Client: The target is the DUF4398 domain-containing protein from Thiohalomonas denitrificans.
Target sequence: MSGKIVRTATAVAAGLLLTACASTSIPPPTNAVGDAEQALNQAQQAQASQLAAFEFTKAQRKLNQARKLARSDSETERLNARRLAEQAAVDARLAEARARLADTQNRYEQMQDTVESLRQETGLSNGNSGETR
Starting binder, our first template: MYSDREFKDEEDQKEYIKENLKEVLKKAKEKGYSYSVDEEGLMYTVRKGDKIVLIIQDPQDIGELLRKVEND

This is the structural model for those sequences.
């Protein structure tokens, strides 16, 4: 069995074409789909399906279309799949960022409530509120 | 931000694209492109012959279609 034969033919084309690819590194559609899937997964972990639903739904819709077109025999349709997957990744990253902003806002508000509660408990309140004692 | 402008929801973006896409789709049809819209009105699939050449869901896709049509 000759299953140990390592193919090194890739070194010839990859080495020279990488110089050109360094100027316009456009990955195949399957790589772009995978990146979009990862970005959507990260957005969902940030609760973007709830906290940024509009952006998250747009990303999911684009990814679904990219998956369909990535299987096409047509180069034109595969290029559209790459375009859609790249757009999905951008939308997912924006959804994640918006979700994280909303979460940070919520935690800031909780911290302000805690500080106010501590001021009331320690008598550090900034003034006589006129409350009955 | 996710686009050149912030939309309130899917209806807001859908109406913006529908209104701004009218003229470009008319030019595309004159050049032999066809299009279809999904049931929700959110996605325009543009074809030339039997090949999908562009899918329109965002405002920037309108400009991309116009460039394809003008270069054809």
């Amino acid at each position: 069995m000759s299953g140990k034969i390592v193919r090194t033919a890739t070194a010839v084309a990859a080495g020279l074409l990488l110089t050109a690819c360094a100027s316009t590194s456009i990955p195949p559609p399957t790589n772009a789909v995978g990146d979009a899937e990862q970005a959507l997964n990260q957005a969902q972990q940030a609760q973007a399906s709830q906290l940024a639903a509009f952006e998250f739904t747009k990303a999911q819709r684009k990814l679904n279309q990219a998956r369909k077109l990535a299987r096409s025999d047509s180069e034109t349709e595969r290029l559209n799949a790459r375009r859609l997957a790249e757009q999905a990744a951008v939308d997912a990253r924006l959804a994640e960022a918006r979700a994280r902003l909303a979460d940070t806002q919520n935690r800031y508000e909780q911290m302000q409530d805690t500080v106010e509660s501590l001021r009331q408990e320690t008598g550090l309140s900034n003034g006589n509120s006129g409350e009955t004692r | 931000m996710y686009s050149d402008r912030e939309f309130k929801d899917e209806e807001d973006q859908k109406e913006y694209i529908k209104e701004n896409l009218k003229e470009v789709l008319k030019k595309a049809k004159e050049k032999g492109y066809s299009y279809s819209v999904d049931e929700e009105g959110l996605m325009y699939t543009v074809r030339k012959g039997d090949k999908i050449v562009l899918i329109i869901q965002d405002p920037q896709d309108i400009g991309e279609l116009l460039r394809k049509v003008e270069n054809d």
Every structure and verdict here is computed: predicted interface scores, not measured affinities, decide the outcomes.

Client: The first round joins Glu30Lys + Ile52Tyr + Asp61Pro. Glu30, in helix 1, has no steady target contact. Ile52, in strand 3, packs on the target's Glu77 and makes backbone hydrogen bonds to Glu77 and Asn80. Asp61, in helix 2, forms a salt bridge with target Arg83 and a hydrogen bond to Gln87. Categorise the set: affinity-enhancing, affinity-reducing or affinity-neutral.

Consultant: Affinity-reducing, by a large predicted margin, so the template stays. The model no longer places the binder with any confidence, leaving no new contacts to read. Proline cannot replace Asp61's negative charge opposite Arg83, which probably hurts, but the three substitutions can't be separated.

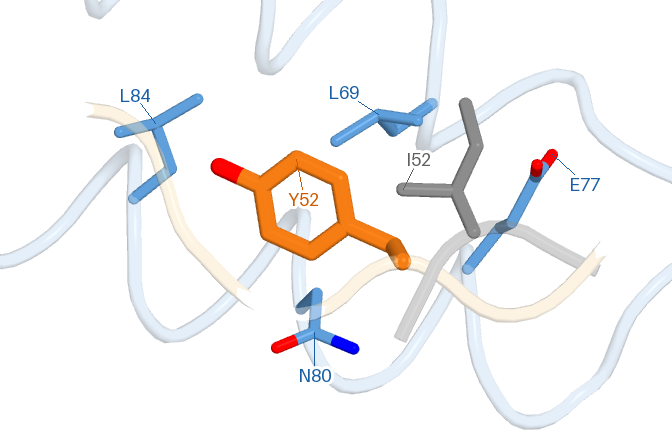
Close-up of Ile52Tyr, with the old side chain in gray, the new one in orange and the target's Leu69, Glu77, Asn80 and Leu84 in blue. Dashes in these pictures mark polar contacts in a single prediction; the description keeps to bonds found in a majority of the models.

Client: Next is Ile55Ser alone. Ile55, in strand 3, packs on target Leu84. Would the variant be preferred over the template for engaging the target?

Consultant: Yes, it is predicted to bind better, and it becomes the new template. Ser55 still packs on Leu84 and adds a hydrogen bond to target Gln65. Nearby, the binder's Gln13 now packs on Lys58, and Leu42 and Met43 on Arg61. A small polar side chain likely suits a spot beside a polar glutamine.

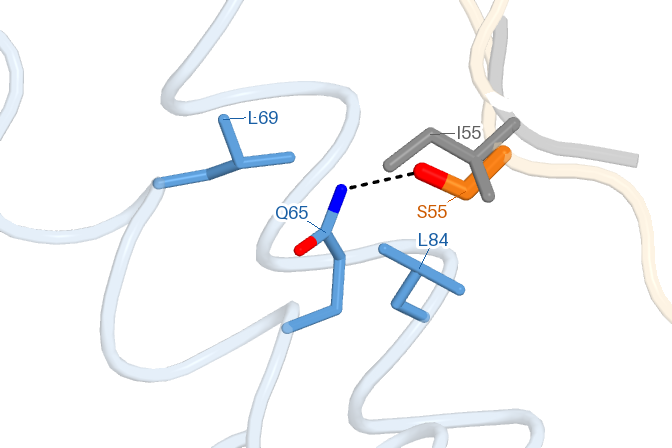
Close-up of Ile55Ser with the target's Gln65, Leu69 and Leu84.

Client: This round pairs Glu10Tyr + Gln57Ser. Glu10, in helix 1, packs on target Phe54 and forms a salt bridge with Arg61. Gln57, in a loop, hydrogen-bonds to the backbone of Lys58 and to Arg61, and packs on Lys58, Arg61 and Lys62. Is the double variant a stronger binder?

Consultant: No, it's predicted to be a weaker one, and the template stands. Tyr10 keeps Phe54 but has no charge to offer Arg61. Ser57 only grazes Lys62, plausibly because it is so much shorter than glutamine. Contacts from the binder's Phe7 to Phe54 and Gln13 to Lys58 also go. The pair doesn't show which substitution costs more.

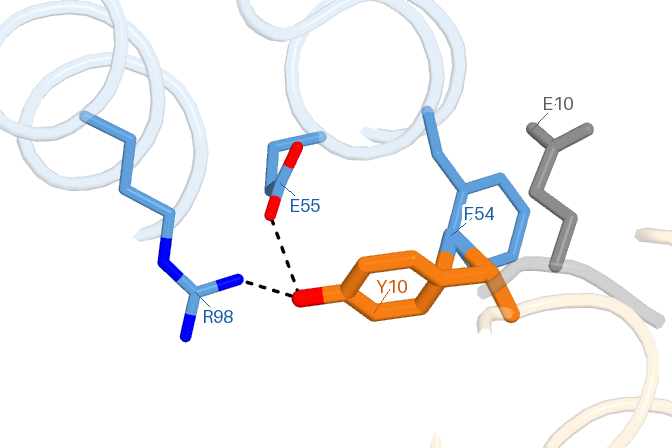
Close-up of Glu10Tyr, the old binder laid onto the new pose, with the target's Phe54, Glu55 and Arg98.

Client: Now Gln13Tyr + Gln57Thr. Gln13, in helix 1, packs on target Phe54 and Lys58 and hydrogen-bonds to Lys58. Gln57 has the same Lys58, Arg61 and Lys62 contacts as before. Briefly: the pair and predicted binding?

Consultant: Impairs it, severely, so the template is unchanged. Tyr13 holds Phe54 but loses Lys58. Thr57 packs on Lys62 and hydrogen-bonds to target Gln87, while Glu10's salt bridge with Arg61 disappears. Tyrosine's extra bulk may disturb the helix's fit, though this round can't separate it from Thr57.

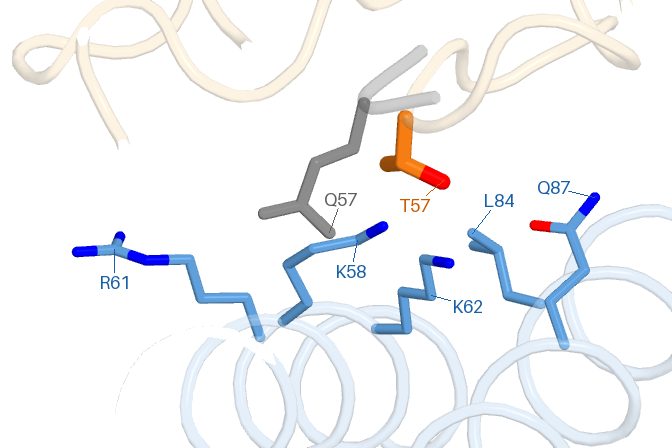
Close-up of Gln57Thr with the target's Lys58, Arg61, Lys62, Leu84 and Gln87.

Client: Glu10Met + Asp58Glu follows. Glu10 packs on target Phe54 and pairs with Arg61. Asp58, in a loop, forms salt bridges with Lys58 and Lys62, though the target's like-charged Asp91 is close. If both were made, would predicted binding suffer?

Consultant: Yes, it would suffer, and the template remains. Met10 packs on Phe54 and Thr57 but can't form a salt bridge with Arg61. Glu58 keeps both of its salt bridges, and Asp91 is still nearby. Gln13 loses Lys58, and Gln57 loses Arg61. The missing charge at position 10 is a possible cause, not an isolated one.

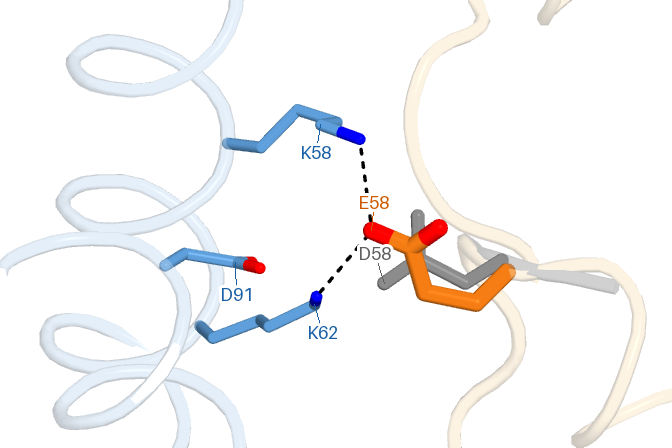
Close-up of Asp58Glu with the target's Lys58, Lys62 and Asp91.

Client: Next, Asp38Tyr + Gln60Glu. Asp38, in a loop, touches target Arg61 only lightly. Gln60, in helix 2, just reaches Arg83 and Gln87. If adopted, would the pair be worth keeping for binding?

Consultant: No, predicted binding declines sharply with it, and the template holds. The model finds no dependable placement, so the contacts can't explain the fall. An added acid near Arg83 should be tolerable on charge alone, which puts more suspicion on losing Asp38's charge near Arg61. That remains a guess.

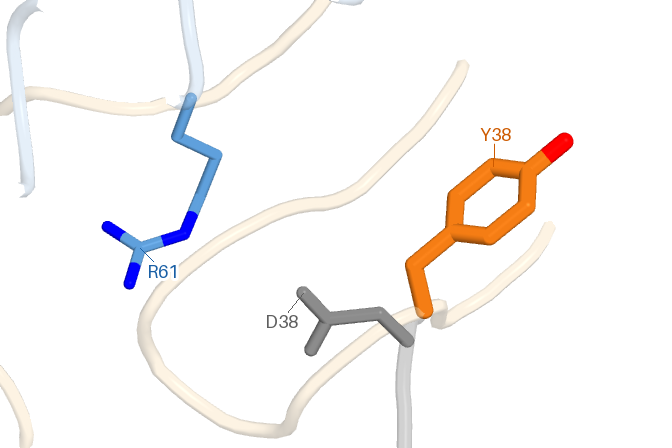
Close-up of Asp38Tyr, the variant laid onto the earlier design's pose, with the target's Arg61.

Client: Glu40Leu + Leu54Ala. Glu40, in a loop, makes marginal contact with target Arg61. Leu54, in strand 3, packs on Arg83. Categorise the pair: affinity-enhancing, affinity-reducing or affinity-neutral.

Consultant: Affinity-reducing, and the predicted loss is large; the template stays. Leu40 has no steady contact. Ala54 merely brushes target Asn80 and no longer covers Arg83, probably because its side chain is too small. Leu40 also removes a negative charge, so the blame may be shared.

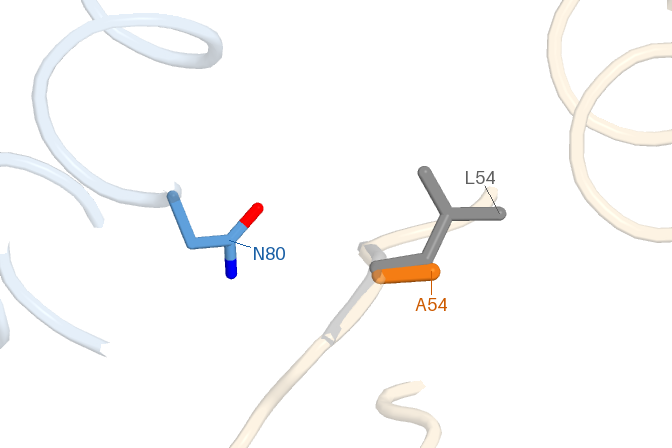
Close-up of Leu54Ala, the old binder laid onto the new pose, with the target's Asn80.

Client: Then Glu40Asp by itself, against the same light touch on target Arg61. Would it be preferred over the template?

Consultant: No; neither is predicted to bind better, so the template is kept. Asp40 has no steady contact, but there was little to lose, and the negative charge survives.

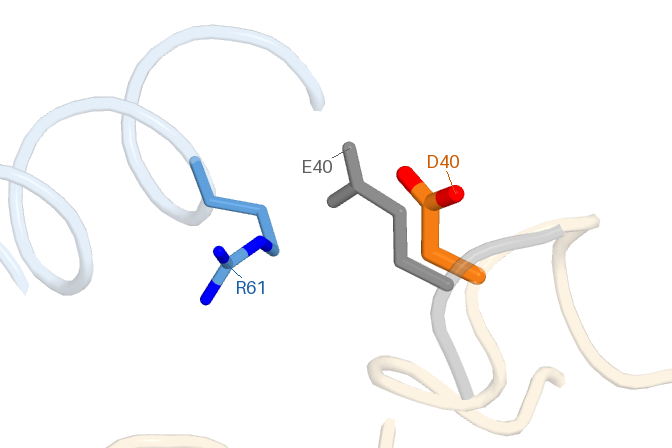
Close-up of Glu40Asp with the target's Arg61.

Client: Gln57Thr now comes alone. Gln57 still hydrogen-bonds to the backbone of target Lys58 and to Arg61, and packs on Lys58, Arg61 and Lys62. Is this variant a stronger binder?

Consultant: No, it's predicted to bind about as well, and the template stays. Thr57 only skims Lys62 and Gln87. Ser55 swaps its hydrogen bond to Gln65 for a backbone one to Asn80, while Gln13 loses Lys58 and Met43 loses Lys62. So Gln57's many contacts seem dispensable. It also suggests that Tyr13, alone or in combination, is what sank the earlier pairing with Thr57.

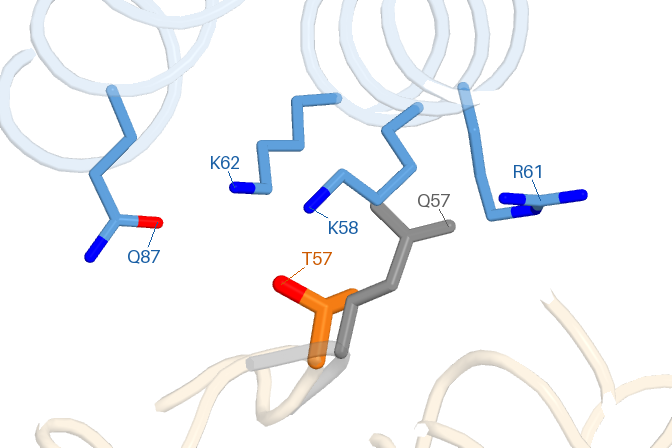
Close-up of Gln57Thr with the target's Lys58, Arg61, Lys62 and Gln87.

Client: Asp4Pro + Gln13His + Gln57Thr. Asp4, in the N-terminal loop, has no steady contact. Gln13 packs on target Phe54 and Lys58 and hydrogen-bonds to Lys58. Gln57's contacts are as in the last round. Briefly: the trio and predicted binding?

Consultant: Improves it, and all three carry forward in a new template. Pro4 still has no steady contact. His13 packs on Phe54, and Thr57 packs on and hydrogen-bonds to Lys62. Leu42 gains Phe54 and Lys58, although Phe7 loses Phe54 and Glu10 loses Arg61. Thr57 alone was neutral, so the gain probably needs Pro4, His13 or the combination. An aromatic histidine is a reasonable partner for Phe54.

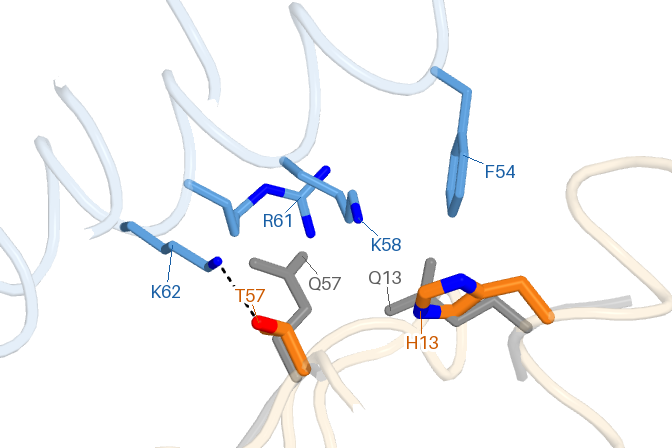
Close-up of Gln57Thr and Gln13His with the target's Phe54, Lys58, Arg61 and Lys62.

Client: Glu10Leu + Glu40Asp on this template. Glu10 now only packs on target Phe54, while Glu40 forms a salt bridge with Arg61. If both were made, would predicted binding suffer?

Consultant: No, it would hold steady, and the template doesn't change. Leu10 keeps Phe54 and Asp40 keeps the salt bridge, which likely explains the tie. The binder's Tyr2 gains a hydrogen bond to Lys62 and packs on Gln87 and Val90, while Thr45 loses its hydrogen bond to Gln65.

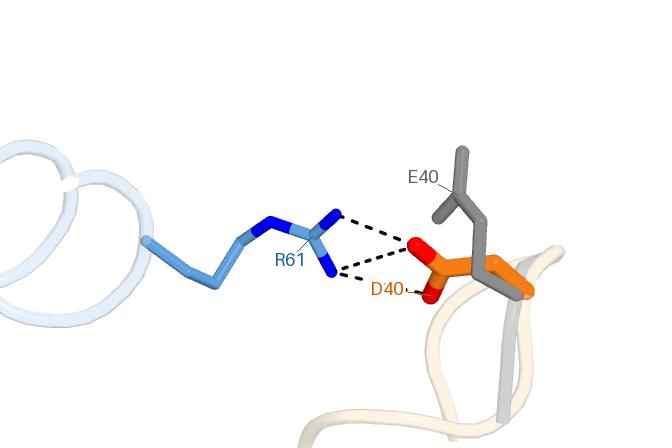
Close-up of Glu40Asp with the target's Arg61.

Client: Asp61Glu, alone. Asp61 has its salt bridge with target Arg83 and its hydrogen bond to Gln87. If adopted, would it be worth keeping?

Consultant: No, predicted binding falls steeply with it, so the template stays. Glu61 actually keeps both contacts. What goes is Leu54's packing on Arg83 and Thr57's hydrogen bond to Lys62. The longer side chain may push its neighbours out of place; charge alone evidently isn't enough here.

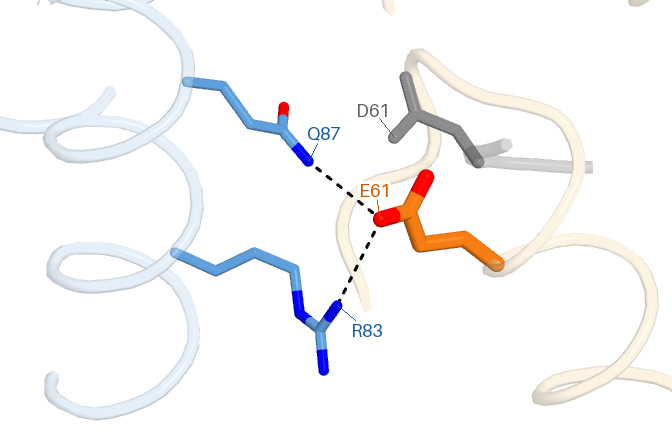
Close-up of Asp61Glu with the target's Arg83 and Gln87.

Client: Ile52Met + Leu54Phe + Glu64Leu. Ile52 packs on target Leu69 and makes a backbone hydrogen bond to Glu77. Leu54 packs on Arg83, which Glu64, in helix 2, touches lightly. Categorise the trio: affinity-enhancing, affinity-reducing or affinity-neutral.

Consultant: Affinity-reducing, with a large predicted drop; the template is retained. Met52 packs on Leu69, Glu77 and Asn80 but loses the backbone bond. Phe54 still packs on Arg83, and Leu64 still grazes it. Phe7 regains Phe54, Glu10 regains Arg61 and Val53 gains a backbone bond to Asn80, yet Asp38 loses Arg61 and Leu42 loses Phe54 and Lys58. Removing Glu64's charge near Arg83 may add to the harm, but nothing here is isolated.

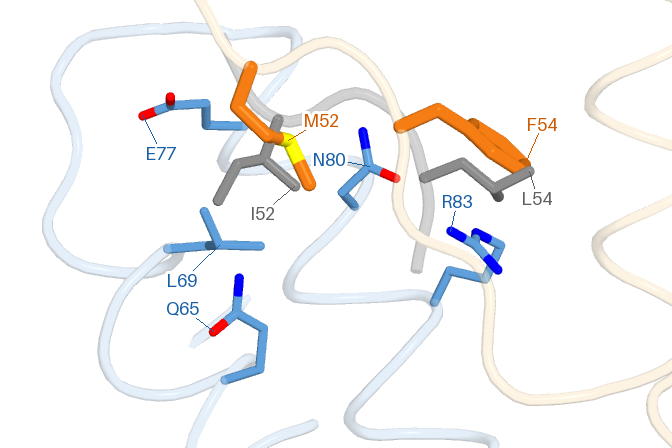
Close-up of Ile52Met and Leu54Phe with the target's Gln65, Leu69, Glu77, Asn80 and Arg83.

Client: Glu10Asp + Asp38Tyr + Thr45Arg. Glu10 packs on target Phe54, Asp38 forms a salt bridge with Arg61, and Thr45, in strand 2, hydrogen-bonds to Gln65. Would this variant be preferred over the template?

Consultant: No, the template is predicted to bind far better, and it stays. Again no reliable placement emerges. Tyr38 gives up the charge that pairs with Arg61, and Arg45 adds a positive charge facing a target rich in lysine and arginine. Either could contribute.

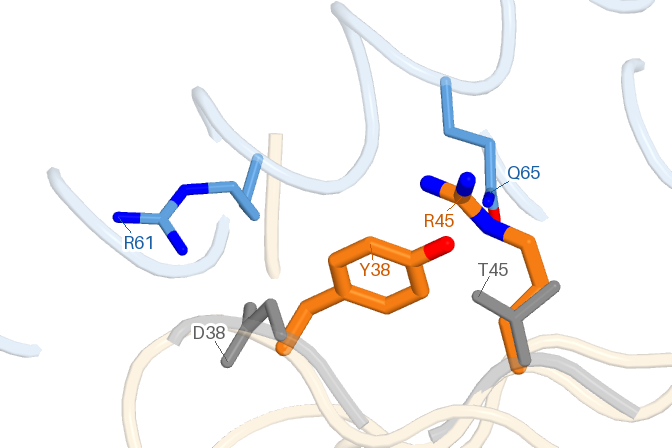
Close-up of Thr45Arg and Asp38Tyr, the variant laid onto the earlier design's pose, with the target's Arg61 and Gln65.

Client: Ser3Lys + Glu40Asp. Ser3, in the N-terminal loop, has no steady contact; Glu40 has its salt bridge with target Arg61. Is the variant a stronger binder?

Consultant: Yes, it's predicted to be stronger, and both substitutions enter the new template. Lys3 touches nothing steadily and Asp40 keeps the salt bridge. Tyr2 hydrogen-bonds to Lys62 and packs on Gln87 and Val90. But those Tyr2 contacts also appeared with Leu10 + Asp40, which only tied, so the contacts don't fully explain the gain.

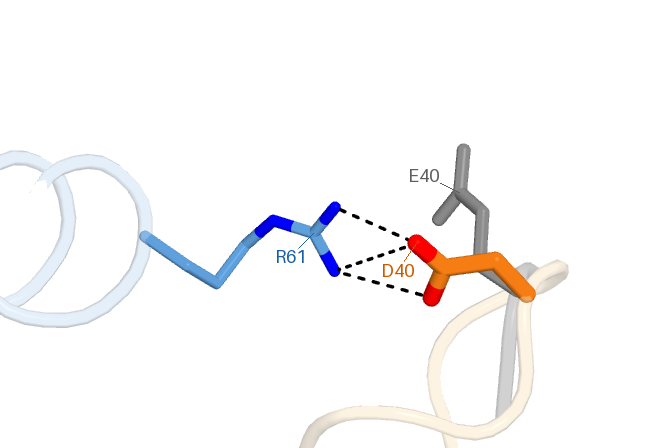
Close-up of Glu40Asp with the target's Arg61.

Client: Asp40Glu + Leu42Tyr. Asp40 forms a salt bridge with target Arg61. Leu42, in a loop, packs on Phe54, Thr57, Lys58 and Arg61. Briefly: the pair and predicted binding?

Consultant: Impairs it, so the template stands. Glu40 scarcely meets Arg61, and Tyr42 keeps Lys58 and Arg61 but loses Phe54 and Thr57. Asp38's salt bridge goes too. Met43 trades Arg61 and Lys62 for Gln65, and Ile52 adds Glu77. Tyrosine, larger and more polar than leucine, probably fits less well beside Phe54, though Glu40 may share the cost.

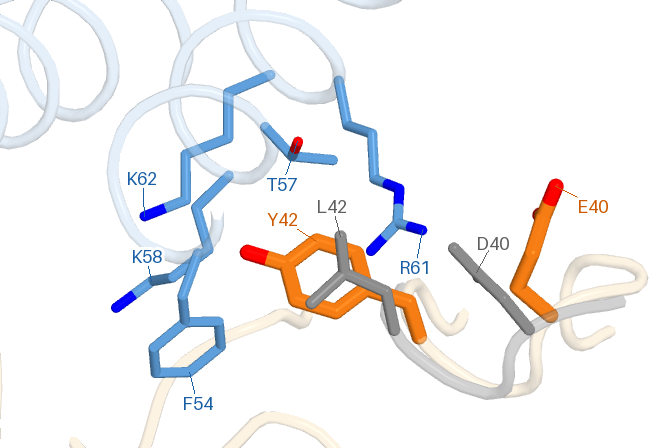
Close-up of Leu42Tyr and Asp40Glu with the target's Phe54, Thr57, Lys58, Arg61 and Lys62.

Client: Glu6Lys + Asp40Leu + Val53Ala. Glu6, in the N-terminal loop, forms a salt bridge with target Arg98, Asp40 forms one with Arg61, and Val53, in strand 3, packs on Thr76. If all three were made, would predicted binding suffer?

Consultant: Yes, badly, and the template is kept. Lys6 has no steady contact, Leu40 packs on Arg61 without a salt bridge, and Ala53 only brushes Asn80. Tyr2's contacts with Lys62, Gln87 and Val90 vanish. Two acids facing arginines are gone, a likely but unseparated cause.

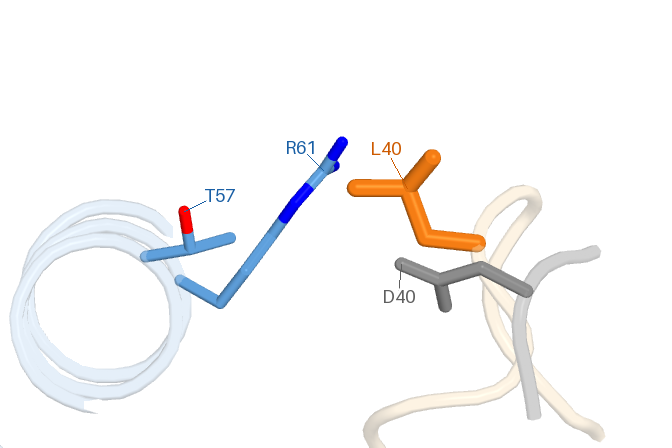
Close-up of Asp40Leu with the target's Thr57 and Arg61.

Client: Pro4Ser + Asp40Ser + Leu42Gln. Pro4 now packs on target Val90 and Leu94, Asp40 pairs with Arg61, and Leu42 packs on Phe54, Thr57, Lys58 and Arg61. If adopted, would the trio be worth keeping?

Consultant: No, predicted binding drops heavily, and the template remains. Ser4 has no steady contact, Ser40 offers Arg61 only a hydrogen bond, and Gln42 packs on Arg61 alone. Tyr2's contacts disappear again. Phe7 on Phe54, Met43 on Gln65 and Ile52 on Glu77 don't compensate. Losing nonpolar surface at 4 and 42 plausibly matters, alongside the lost charge.

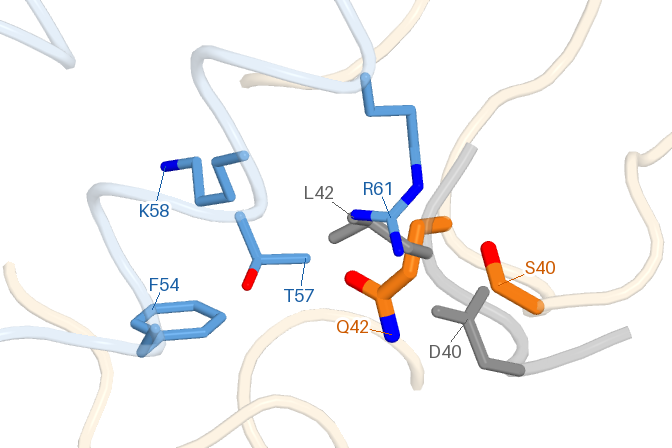
Close-up of Leu42Gln and Asp40Ser with the target's Phe54, Thr57, Lys58 and Arg61.

Client: Lys14His, alone. Lys14, in helix 1, makes slight contact with target Phe54. Categorise it: affinity-enhancing, affinity-reducing or affinity-neutral.

Consultant: Affinity-neutral, by prediction, so the template stays. His14 makes the same slight contact, though His13 loses Lys58. Position 14 is probably too marginal to matter much.

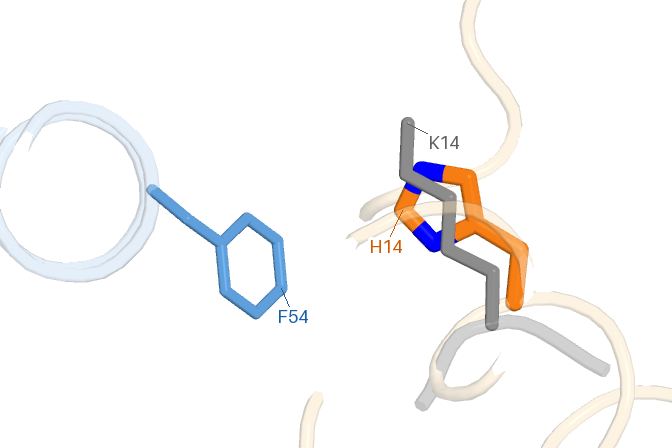
Close-up of Lys14His with the target's Phe54.

Client: Which design finishes as the best?

Consultant: The template from the Ser3Lys + Glu40Asp round. It carries Ser3Lys, Asp4Pro, Gln13His, Glu40Asp, Ile55Ser and Gln57Thr, and is predicted to bind far better than the start.
Final binder: MYKPREFKDEEDHKEYIKENLKEVLKKAKEKGYSYSVDEDGLMYTVRKGDKIVLSITDPQDIGELLRKVEND

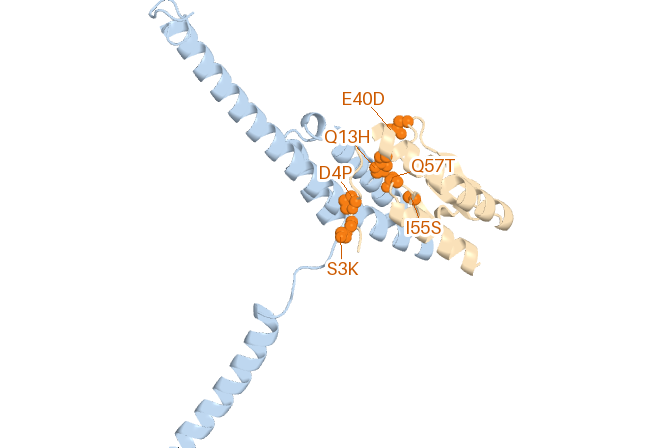
The whole final complex, target in pale blue and binder in pale orange, with the side chains that differ from the start as orange spheres.

Client: So what does this target want from a binder?

Consultant: The predictions favor acids facing its basic residues. Asp61 is the clearest case: even glutamate fails there, so size matters as well as charge. Asp38 and Asp40 face Arg61, Glu6 faces Arg98, and Asp58 faces Lys58 and Lys62. At 40, aspartate and glutamate tie when swapped alone, while leucine and serine appear only in losing groups. Position 10 is looser: leucine ties there, alongside Asp40, by keeping Phe54.

They also favor compact nonpolar side chains at 42, 52, 53 and 54, and proline at 4. Replacements there all lose, but always in company, so each position's share is uncertain. Serine at 55 is a clean gain. Threonine at 57 is neutral alone, and histidine at 13 belongs to a winning trio.

Avoid tyrosine at 13, 38 and 42, lysine at 6, arginine at 45 and proline at 61, remembering that none of these was tested alone.